# Mutating a minibinder against a spore coat protein U/FanG domain

The target is a spore coat protein U/FanG domain-containing protein from Pseudomonadota.

Target sequence: MSGIINLACTSKRNWLLPWIITLFFTFMGYQSRACTINITSVNFGSYDLFSNAASDSTGNIDVNCPSGVGYTIGLSAGNGSYEQRGMSNGTHTLNYNLYTAANREFVWEDATTSGAKVSGSGTGMNINHVVYGRIPPRQNVRAGSYSDTVNLIINF

Starting binder: MTLTLDQGKYLEDDAKAILYDKDGNKYSGKQEWNDDIEKQVLRIEEDDYPYLKNAKDGDELTLINEDGDEFKVRVEKSDDGTVYVYEI

In silico complex, binder last:
Amino acid sequence: MSGIINLACTSKRNWLLPWIITLFFTFMGYQSRACTINITSVNFGSYDLFSNAASDSTGNIDVNCPSGVGYTIGLSAGNGSYEQRGMSNGTHTLNYNLYTAANREFVWEDATTSGAKVSGSGTGMNINHVVYGRIPPRQNVRAGSYSDTVNLIINF
Amino acid sequence: MTLTLDQGKYLEDDAKAILYDKDGNKYSGKQEWNDDIEKQVLRIEEDDYPYLKNAKDGDELTLINEDGDEFKVRVEKSDDGTVYVYEI
Repeated sequence: MSGIINLACTSKRNWLLPWIITLFFTFMGYQSRACTINITSVNFGSYDLFSNAASDSTGNIDVNCPSGVGYTIGLSAGNGSYEQRGMSNGTHTLNYNLYTAANREFVWEDATTSGAKVSGSGTGMNINHVVYGRIPPRQNVRAGSYSDTVNLIINF
Repeated sequence: MTLTLDQGKYLEDDAKAILYDKDGNKYSGKQEWNDDIEKQVLRIEEDDYPYLKNAKDGDELTLINEDGDEFKVRVEKSDDGTVYVYEI
């Protein structure tokens, strides 16, 4: 009386293959979306005139793009130039710059110049790009609050 | 796609500095802007005035910070007895 049970087992195996294909098709339908970007501004803190050390700080640009999406990140000059950015308190300028690497060798520029920019390729995970800032020492400026606004331009 | 990255540096009013002459006399105080000479100056704390009794108005000194950086400065004594130094 054991031959009747074999019919039910065979039927169940064939039924699982269509469901596997259906689940796979459902996951493929959620691909493709815009990148997400999170920014932490560069904040230098206090400036000490009586020091020969540059005031160095960092900010972050975090990019999450789908796998294989290439991008390039540019930074505008702000109120100054790429050779010498400047923060303003309204009447005085405190010179600074932004760089692509920790050694602060290459100024981070935008797509309008042949200067340095940062590129990446999406992985589906967060990718951190550090913004390296420097204020040169020994600048004769008023006490007060200094700021600059720099545009981030990302091209895909 | 364009995002704004806001960059900021604050020079705090009354940022402190501590300098020494070659004899170890302390020149400490708060940094402030002087409009008459258009310079950021170090306004010396009154507690340090006993160390300055040999420094005269208009004296030029070399002062040293704790890192060994040298600053050539001029001493200025105001009419009200306030003492400050500034880099020359």

All structures and mutation effects here are computed predictions, not measurements.

1. What should we expect from mutating the binder's Leu5 to Ile and Gln7 to Ala? In its first strand, Leu5 touches the target's Ile39 and Ser41, while Gln7 meets target Tyr96 and Leu98. Predicted binding hardly changes, so the starting design remains the current lead. The strand does slip two residues along the target: Ile5 pairs its backbone with target Asp148, and Ala7 with target Tyr146. The new pairing apparently makes up for the old.

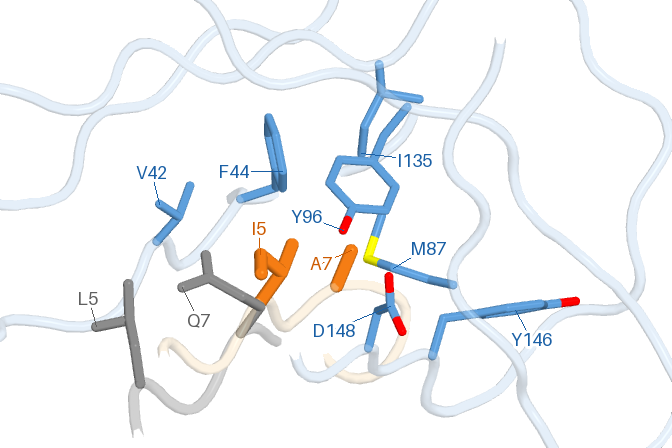
Leu5 to Ile and Gln7 to Ala near target Phe44, Met87 and Tyr96, with the old binder overlaid on the new pose (old side chains gray, new ones orange, target residues blue). In every panel, a dashed line is a polar contact in that particular model; the text goes by what most predictions agree on, which may be fewer bonds.

2. The binder's Glu12, in a loop, hydrogen-bonds to target Ser46. Is binding better after mutating Glu12 to Pro? It is predicted to be about the same, and the lead stands. Proline loses the bond and only grazes target Ala143, suggesting that the bond adds little.

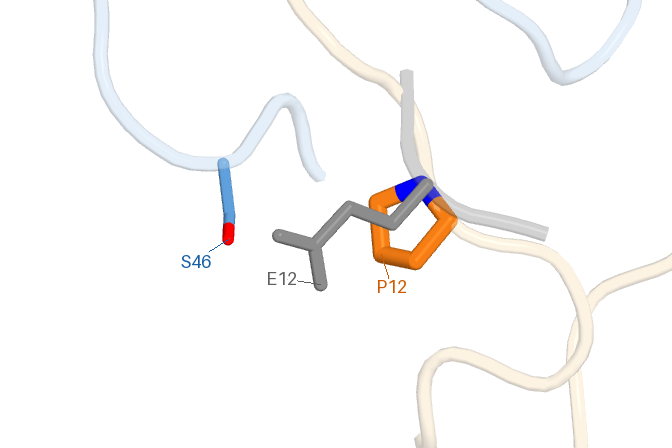
Glu12 to Pro beside target Ser46.

3. Lys39, in the binder's fourth strand, just brushes target Asn140. Is Lys39 to His a downgrade? No, it is modelled as a lateral move and is not kept. Histidine rests against Asn140 and hydrogen-bonds to it, but contacts lost elsewhere may offset this.

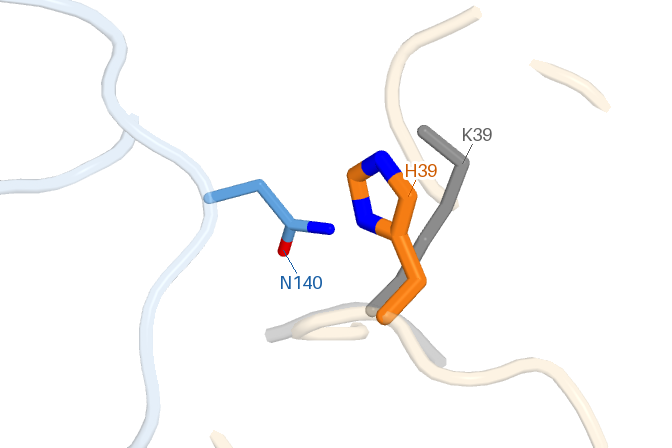
Lys39 to His beside target Asn140.

4. Does Gln7 to Ala alone, trimming the side chain that meets target Tyr96 and Leu98, impair binding? No, it improves predicted binding, and this variant becomes the current lead. Ala7 still touches Tyr96 and keeps its backbone bond to target Asp148. A small nonpolar group probably suits this hydrophobic spot better than a polar amide.

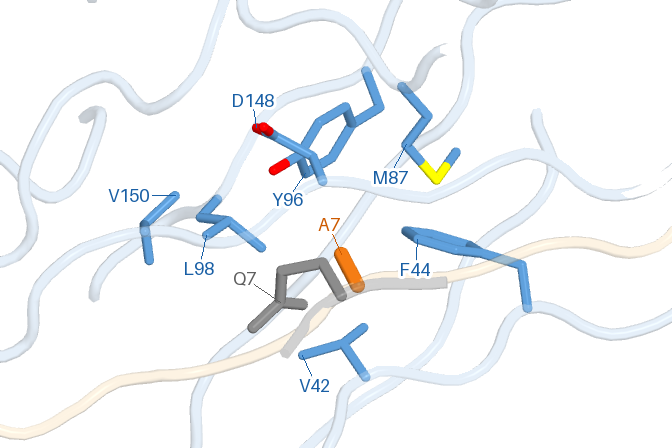
Gln7 to Ala among target Phe44, Tyr96, Leu98 and Asp148.

5. Glu87, in the binder's last strand, forms a salt bridge with target Arg138. What would Glu87 to Gln do to binding strength? Probably nothing, by the prediction, so Glu87 stays. Glutamine instead contacts target Phe50 and hydrogen-bonds to the backbone of target Leu49, perhaps an even trade.

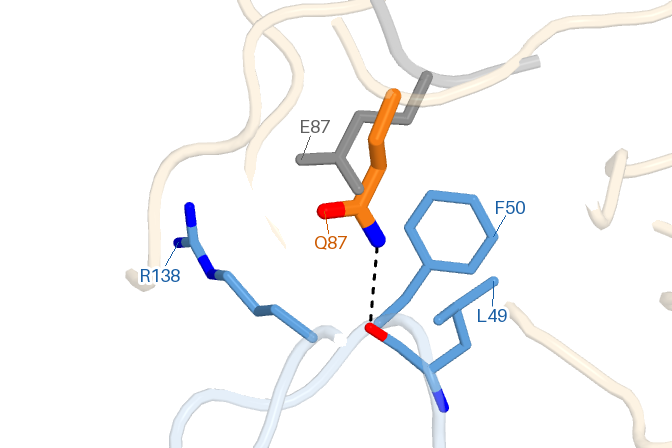
Glu87 to Gln with target Leu49, Phe50 and Arg138.

6. Leu11 ends the binder's first strand, nestled against target Tyr47, Ala143 and Tyr146, with a backbone bond to target Gly144. Is binding better with Leu11 to Ala? No, it is predicted to be worse, and the lead keeps Leu11. Alanine makes only glancing contacts and loses the backbone bond. A methyl group seems too small to hold this end of the strand down.

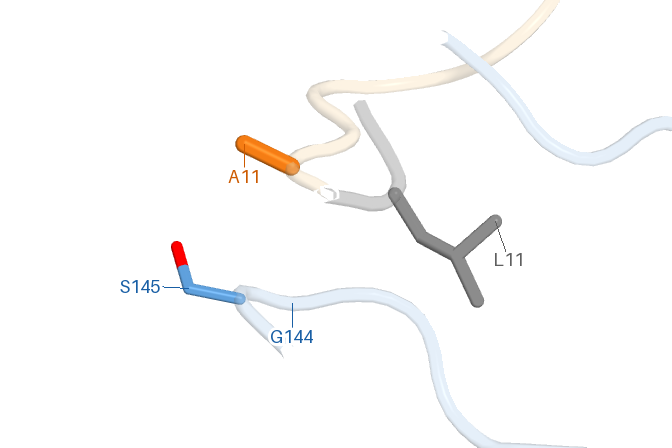
Leu11 to Ala near target Gly144 and Ser145, with the old binder overlaid on the new pose.

7. Should Lys39 to Leu, replacing the lysine that skims target Asn140, count as a downgrade? No, it is a predicted upgrade and joins Ala7 in the current lead. Leucine settles against Asn140, while the binder's Trp33 and Glu38 lose their contacts with that residue. Histidine also reached Asn140 without helping, so the contacts do not fully explain the gain.

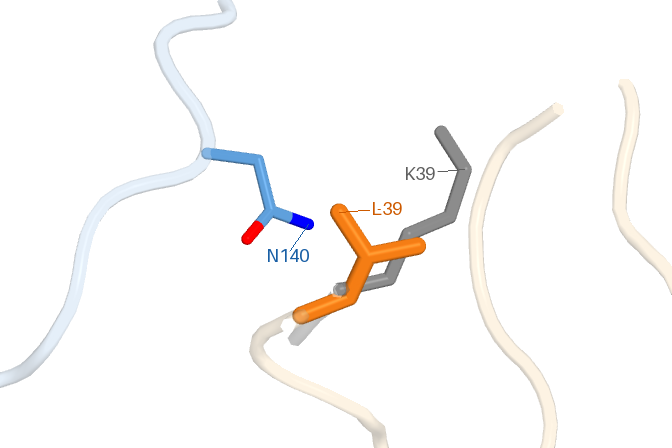
Lys39 to Leu beside target Asn140.

8. The binder's Ala7 touches target Tyr96 and pairs with target Asp148. Does Ala7 to Gly impair binding? Yes, modelled binding suffers, so Ala7 stays. Gly7 loses the Tyr96 contact and pairs with target Tyr146 as the strand slips. Glycine is flexible and has no side chain to bury, which likely makes it a poorer anchor.

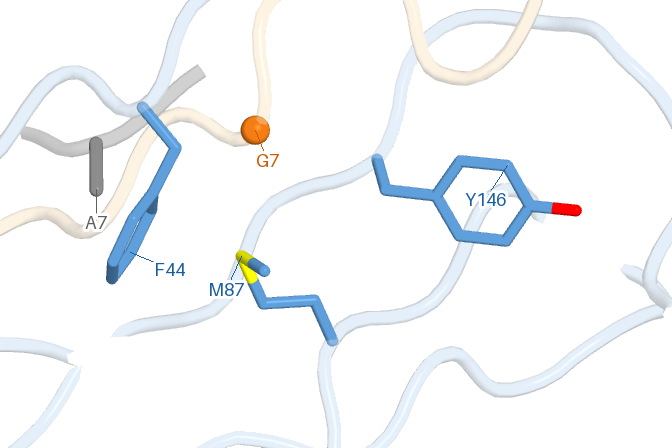
Ala7 to Gly near target Phe44, Met87 and Tyr146, with the old binder overlaid on the new pose.

9. What should Lys9 to Ile together with Glu12 to Pro do to binding? In the current lead, first-strand Lys9 lies among target Phe44, Gly45, Tyr47, Met87, Leu94 and Ile135, while Glu12 only grazes target Ala143. The pair is predicted to strengthen binding greatly, and both mutations are carried forward. Ile9 contacts target Phe44, Ser46, Met87 and Ile135 and keeps the backbone bond to target Tyr146, while Pro12 stays peripheral. Since Pro12 alone made no difference earlier, Ile9 is the likelier cause: it favors strands and avoids burying a charge in a hydrophobic pocket.

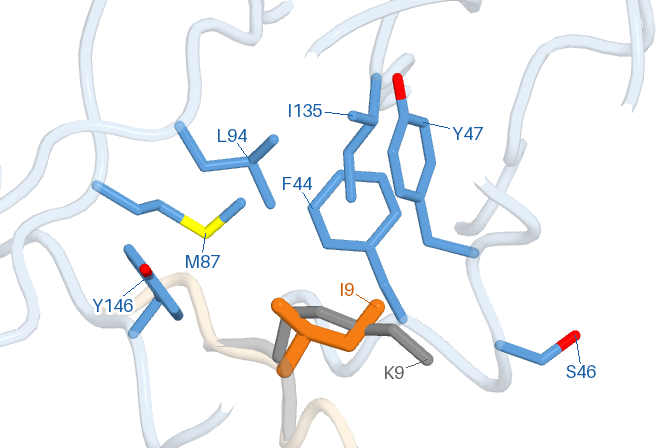
Lys9 to Ile among target Phe44, Tyr47, Met87, Leu94 and Ile135.

10. The binder's Thr4 touches target Thr149, and its third-strand Trp33 lies against target His92, Val141 and Arg142. Is binding better after Thr4 to Leu plus Trp33 to Arg? No, the prediction is worse, and neither is kept. Leu4 still touches Thr149. Arg33 hydrogen-bonds to the backbone of target Tyr47 but gives up His92 and Val141. Trading an aromatic ring for a positive charge beside Arg142 may be the cost, though neither mutation is tested alone.

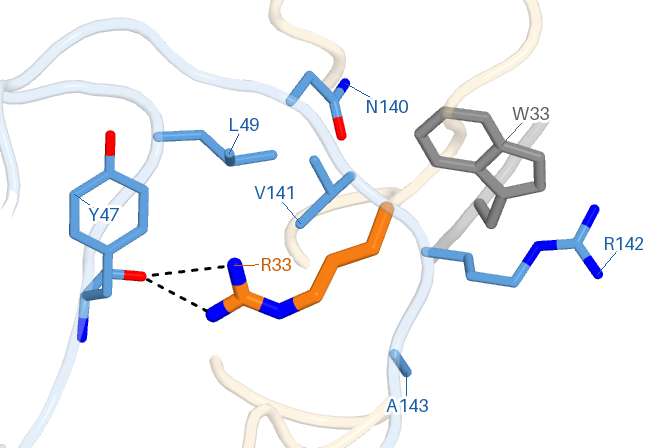
Trp33 to Arg near target Tyr47, Val141, Arg142 and Ala143, with the old binder overlaid on the new pose.

11. Asp69, in the binder's sixth strand, hydrogen-bonds to both the backbone and side chain of target Asn52. Is Asp69 to Lys a step down from the current lead? Yes, it is a computed downgrade, so Asp69 stays. Lysine still touches Asn52 but forms neither bond, plausibly because its charged amine cannot accept hydrogen bonds as aspartate does.

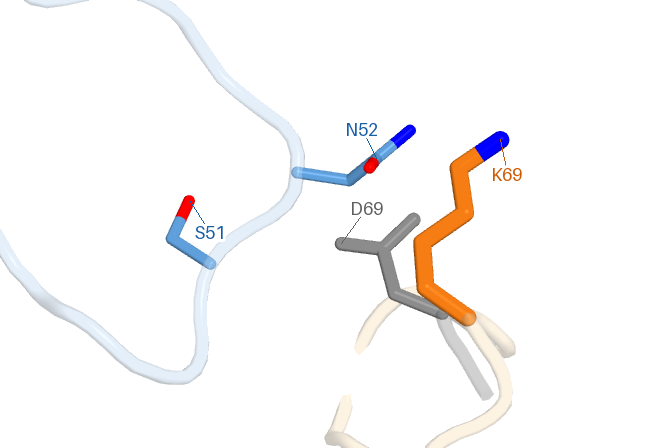
Asp69 to Lys beside target Ser51 and Asn52.

12. Leu19, in the binder's second strand, presses against target Phe50. Does Leu19 to Ala impair binding? Yes, predicted binding falls sharply, and the variant is dropped. Ala19 has no lasting contact with the target, probably leaving a gap in the nonpolar surface that cradles the Phe50 ring.

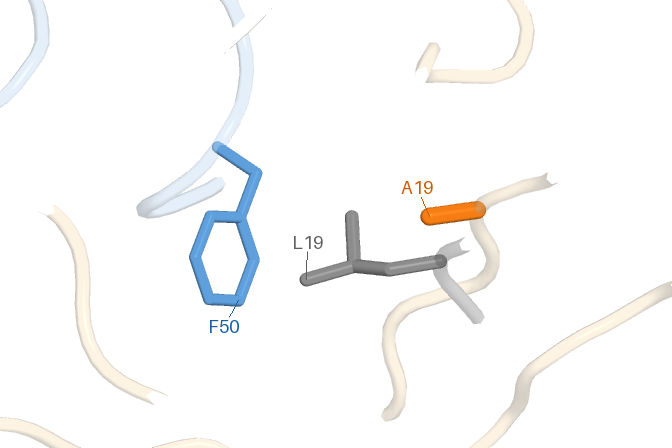
Leu19 to Ala beside target Phe50.

13. The binder's Leu42 meets the same target Phe50 from the fourth strand. What would you expect of Leu42 to Glu? It is predicted to weaken binding greatly, so the lead is unchanged. Glutamate makes no stable target contact, the binder shifts, and its Gln31 also lets go of Phe50. A carboxylate prefers water and is likely a poor partner for the ring.

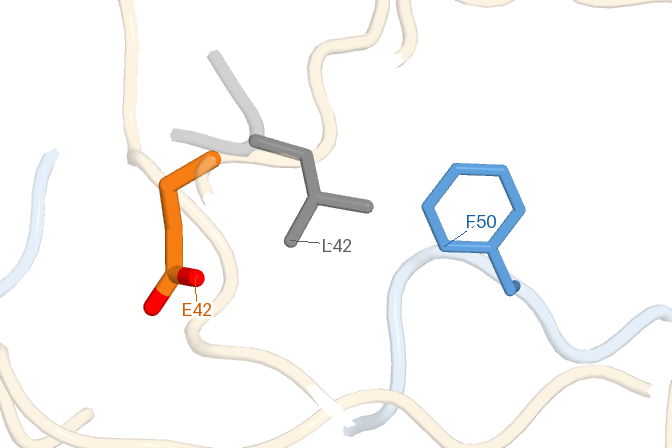
Leu42 to Glu beside target Phe50.

14. With Ile9 and Pro12 in the lead, Leu11 still sits against target Tyr47, Ala143 and Tyr146. Is binding better after Leu11 to Ala in this setting? No, it is modelled as far worse, and Leu11 remains. Ala11 keeps no consistent hold on the target. The gains made elsewhere apparently cannot replace this anchor.

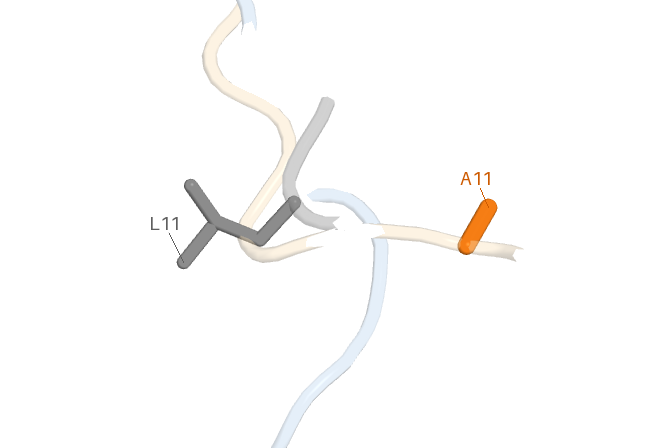
Leu11 to Ala, with the old binder overlaid on the new pose and no target residue close enough to draw.

15. The binder's Leu19 contacts target Phe50, and the backbone of its Glu70 hydrogen-bonds to target Arg138. Is Leu19 to Arg with Glu70 to Gln a downgrade? Yes, a large predicted one, and both are discarded. No reliable pose emerges, so the new contacts are unknown. A charge beside Phe50 is the natural suspect, given the alanine result at position 19, but Gln70 could contribute.

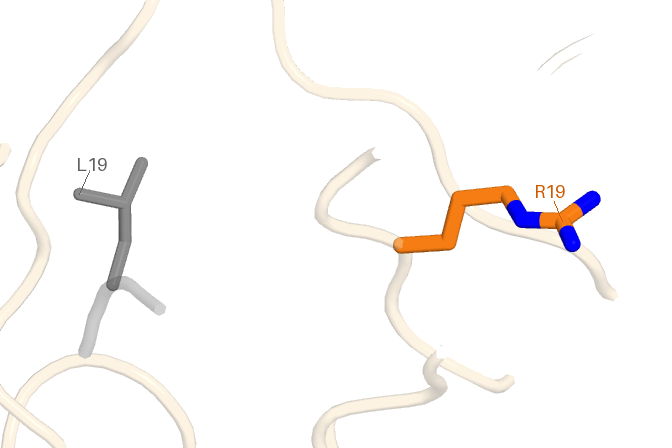
Leu19 to Arg, with the old binder overlaid on the new pose and no target residue close enough to draw.

16. Do Leu3 to Tyr and Phe71 to Gln together impair binding? First-strand Leu3 touches target Ile37 and Ile39, while sixth-strand Phe71 touches target Phe50, Ser51 and Arg138. Yes, computed binding is impaired, and the lead holds. Tyr3 adds contacts with target Leu152 and Ile154. Gln71 still reaches Phe50 and Arg138 and bonds to the Phe50 backbone, but loses Ser51. Removing an aromatic neighbor of Phe50 may outweigh the additions, although the two effects cannot be separated.

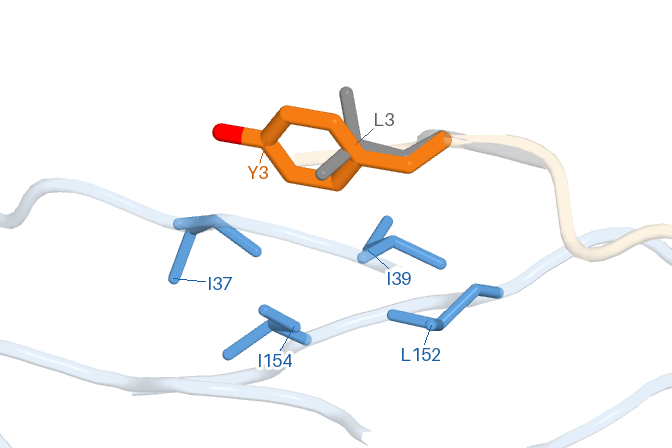
Leu3 to Tyr among target Ile37, Ile39, Leu152 and Ile154.

17. What would Leu11 to Lys do, at the position facing target Tyr47, Ala143 and Tyr146? Binding is expected to weaken greatly, so the mutation is left behind. Lys11 finds no steady partner on the target. Length alone seems insufficient when the side chain brings a charge to a largely nonpolar patch.

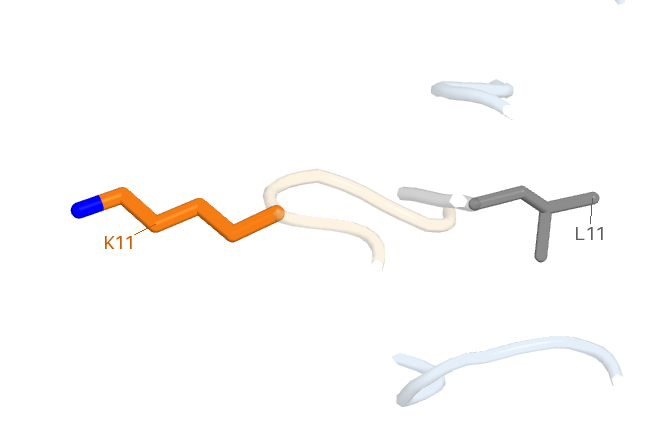
Leu11 to Lys, with the old binder overlaid on the new pose and no target residue close enough to draw.

18. Besides covering that patch, the binder's Leu11 pairs its backbone with target Gly144. Is binding better after Leu11 to Pro? No, it is predicted to be much worse, and leucine stays. Pro11 loses both the packing and the pairing, and the binder's Ile9 loses contact with target Phe44, Ser46 and Met87. Proline lacks a backbone NH and fits strands poorly, so it probably pries this segment loose.

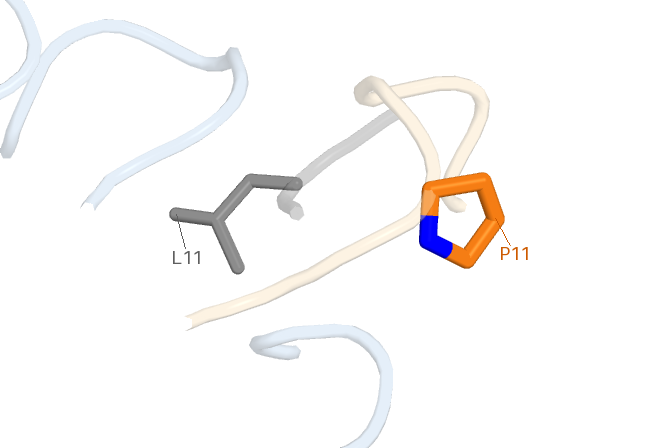
Leu11 to Pro, with the old binder overlaid on the new pose and no target residue close enough to draw.

The best design overall carries Gln7 to Ala, Lys9 to Ile, Glu12 to Pro and Lys39 to Leu. Its interface is confidently modelled, and its predicted binding is far better than that of the starting design.

Final binder: MTLTLDAGIYLPDDAKAILYDKDGNKYSGKQEWNDDIELQVLRIEEDDYPYLKNAKDGDELTLINEDGDEFKVRVEKSDDGTVYVYEI

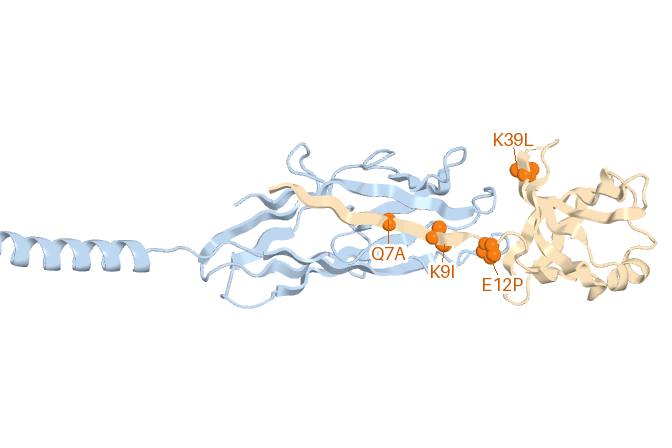
The final complex, with the target pale blue, the binder pale orange and the mutated side chains as orange spheres.

Against this target, the predictions favor a first strand that pairs its backbone with the target's Gly144 to Ile154 stretch and turns nonpolar side chains into the interface. Alongside the binder's Leu3 and Leu5, that means a small alanine at position 7, a hydrophobic isoleucine at 9 and a full-sized leucine at 11. They disfavor glycine at 7, lysine at 9, and alanine, lysine or proline at 11.

They also favor a hydrophobic cradle for target Phe50, built from the binder's Leu19, Leu42 and possibly Phe71. Shrinking these side chains or adding a charge among them is best avoided. Elsewhere on the binder, the predictions prefer a hydrogen-bond acceptor such as aspartate at 69, leucine at 39 and, less certainly, tryptophan at 33, while positions 12 and 87 tolerate the changes tried.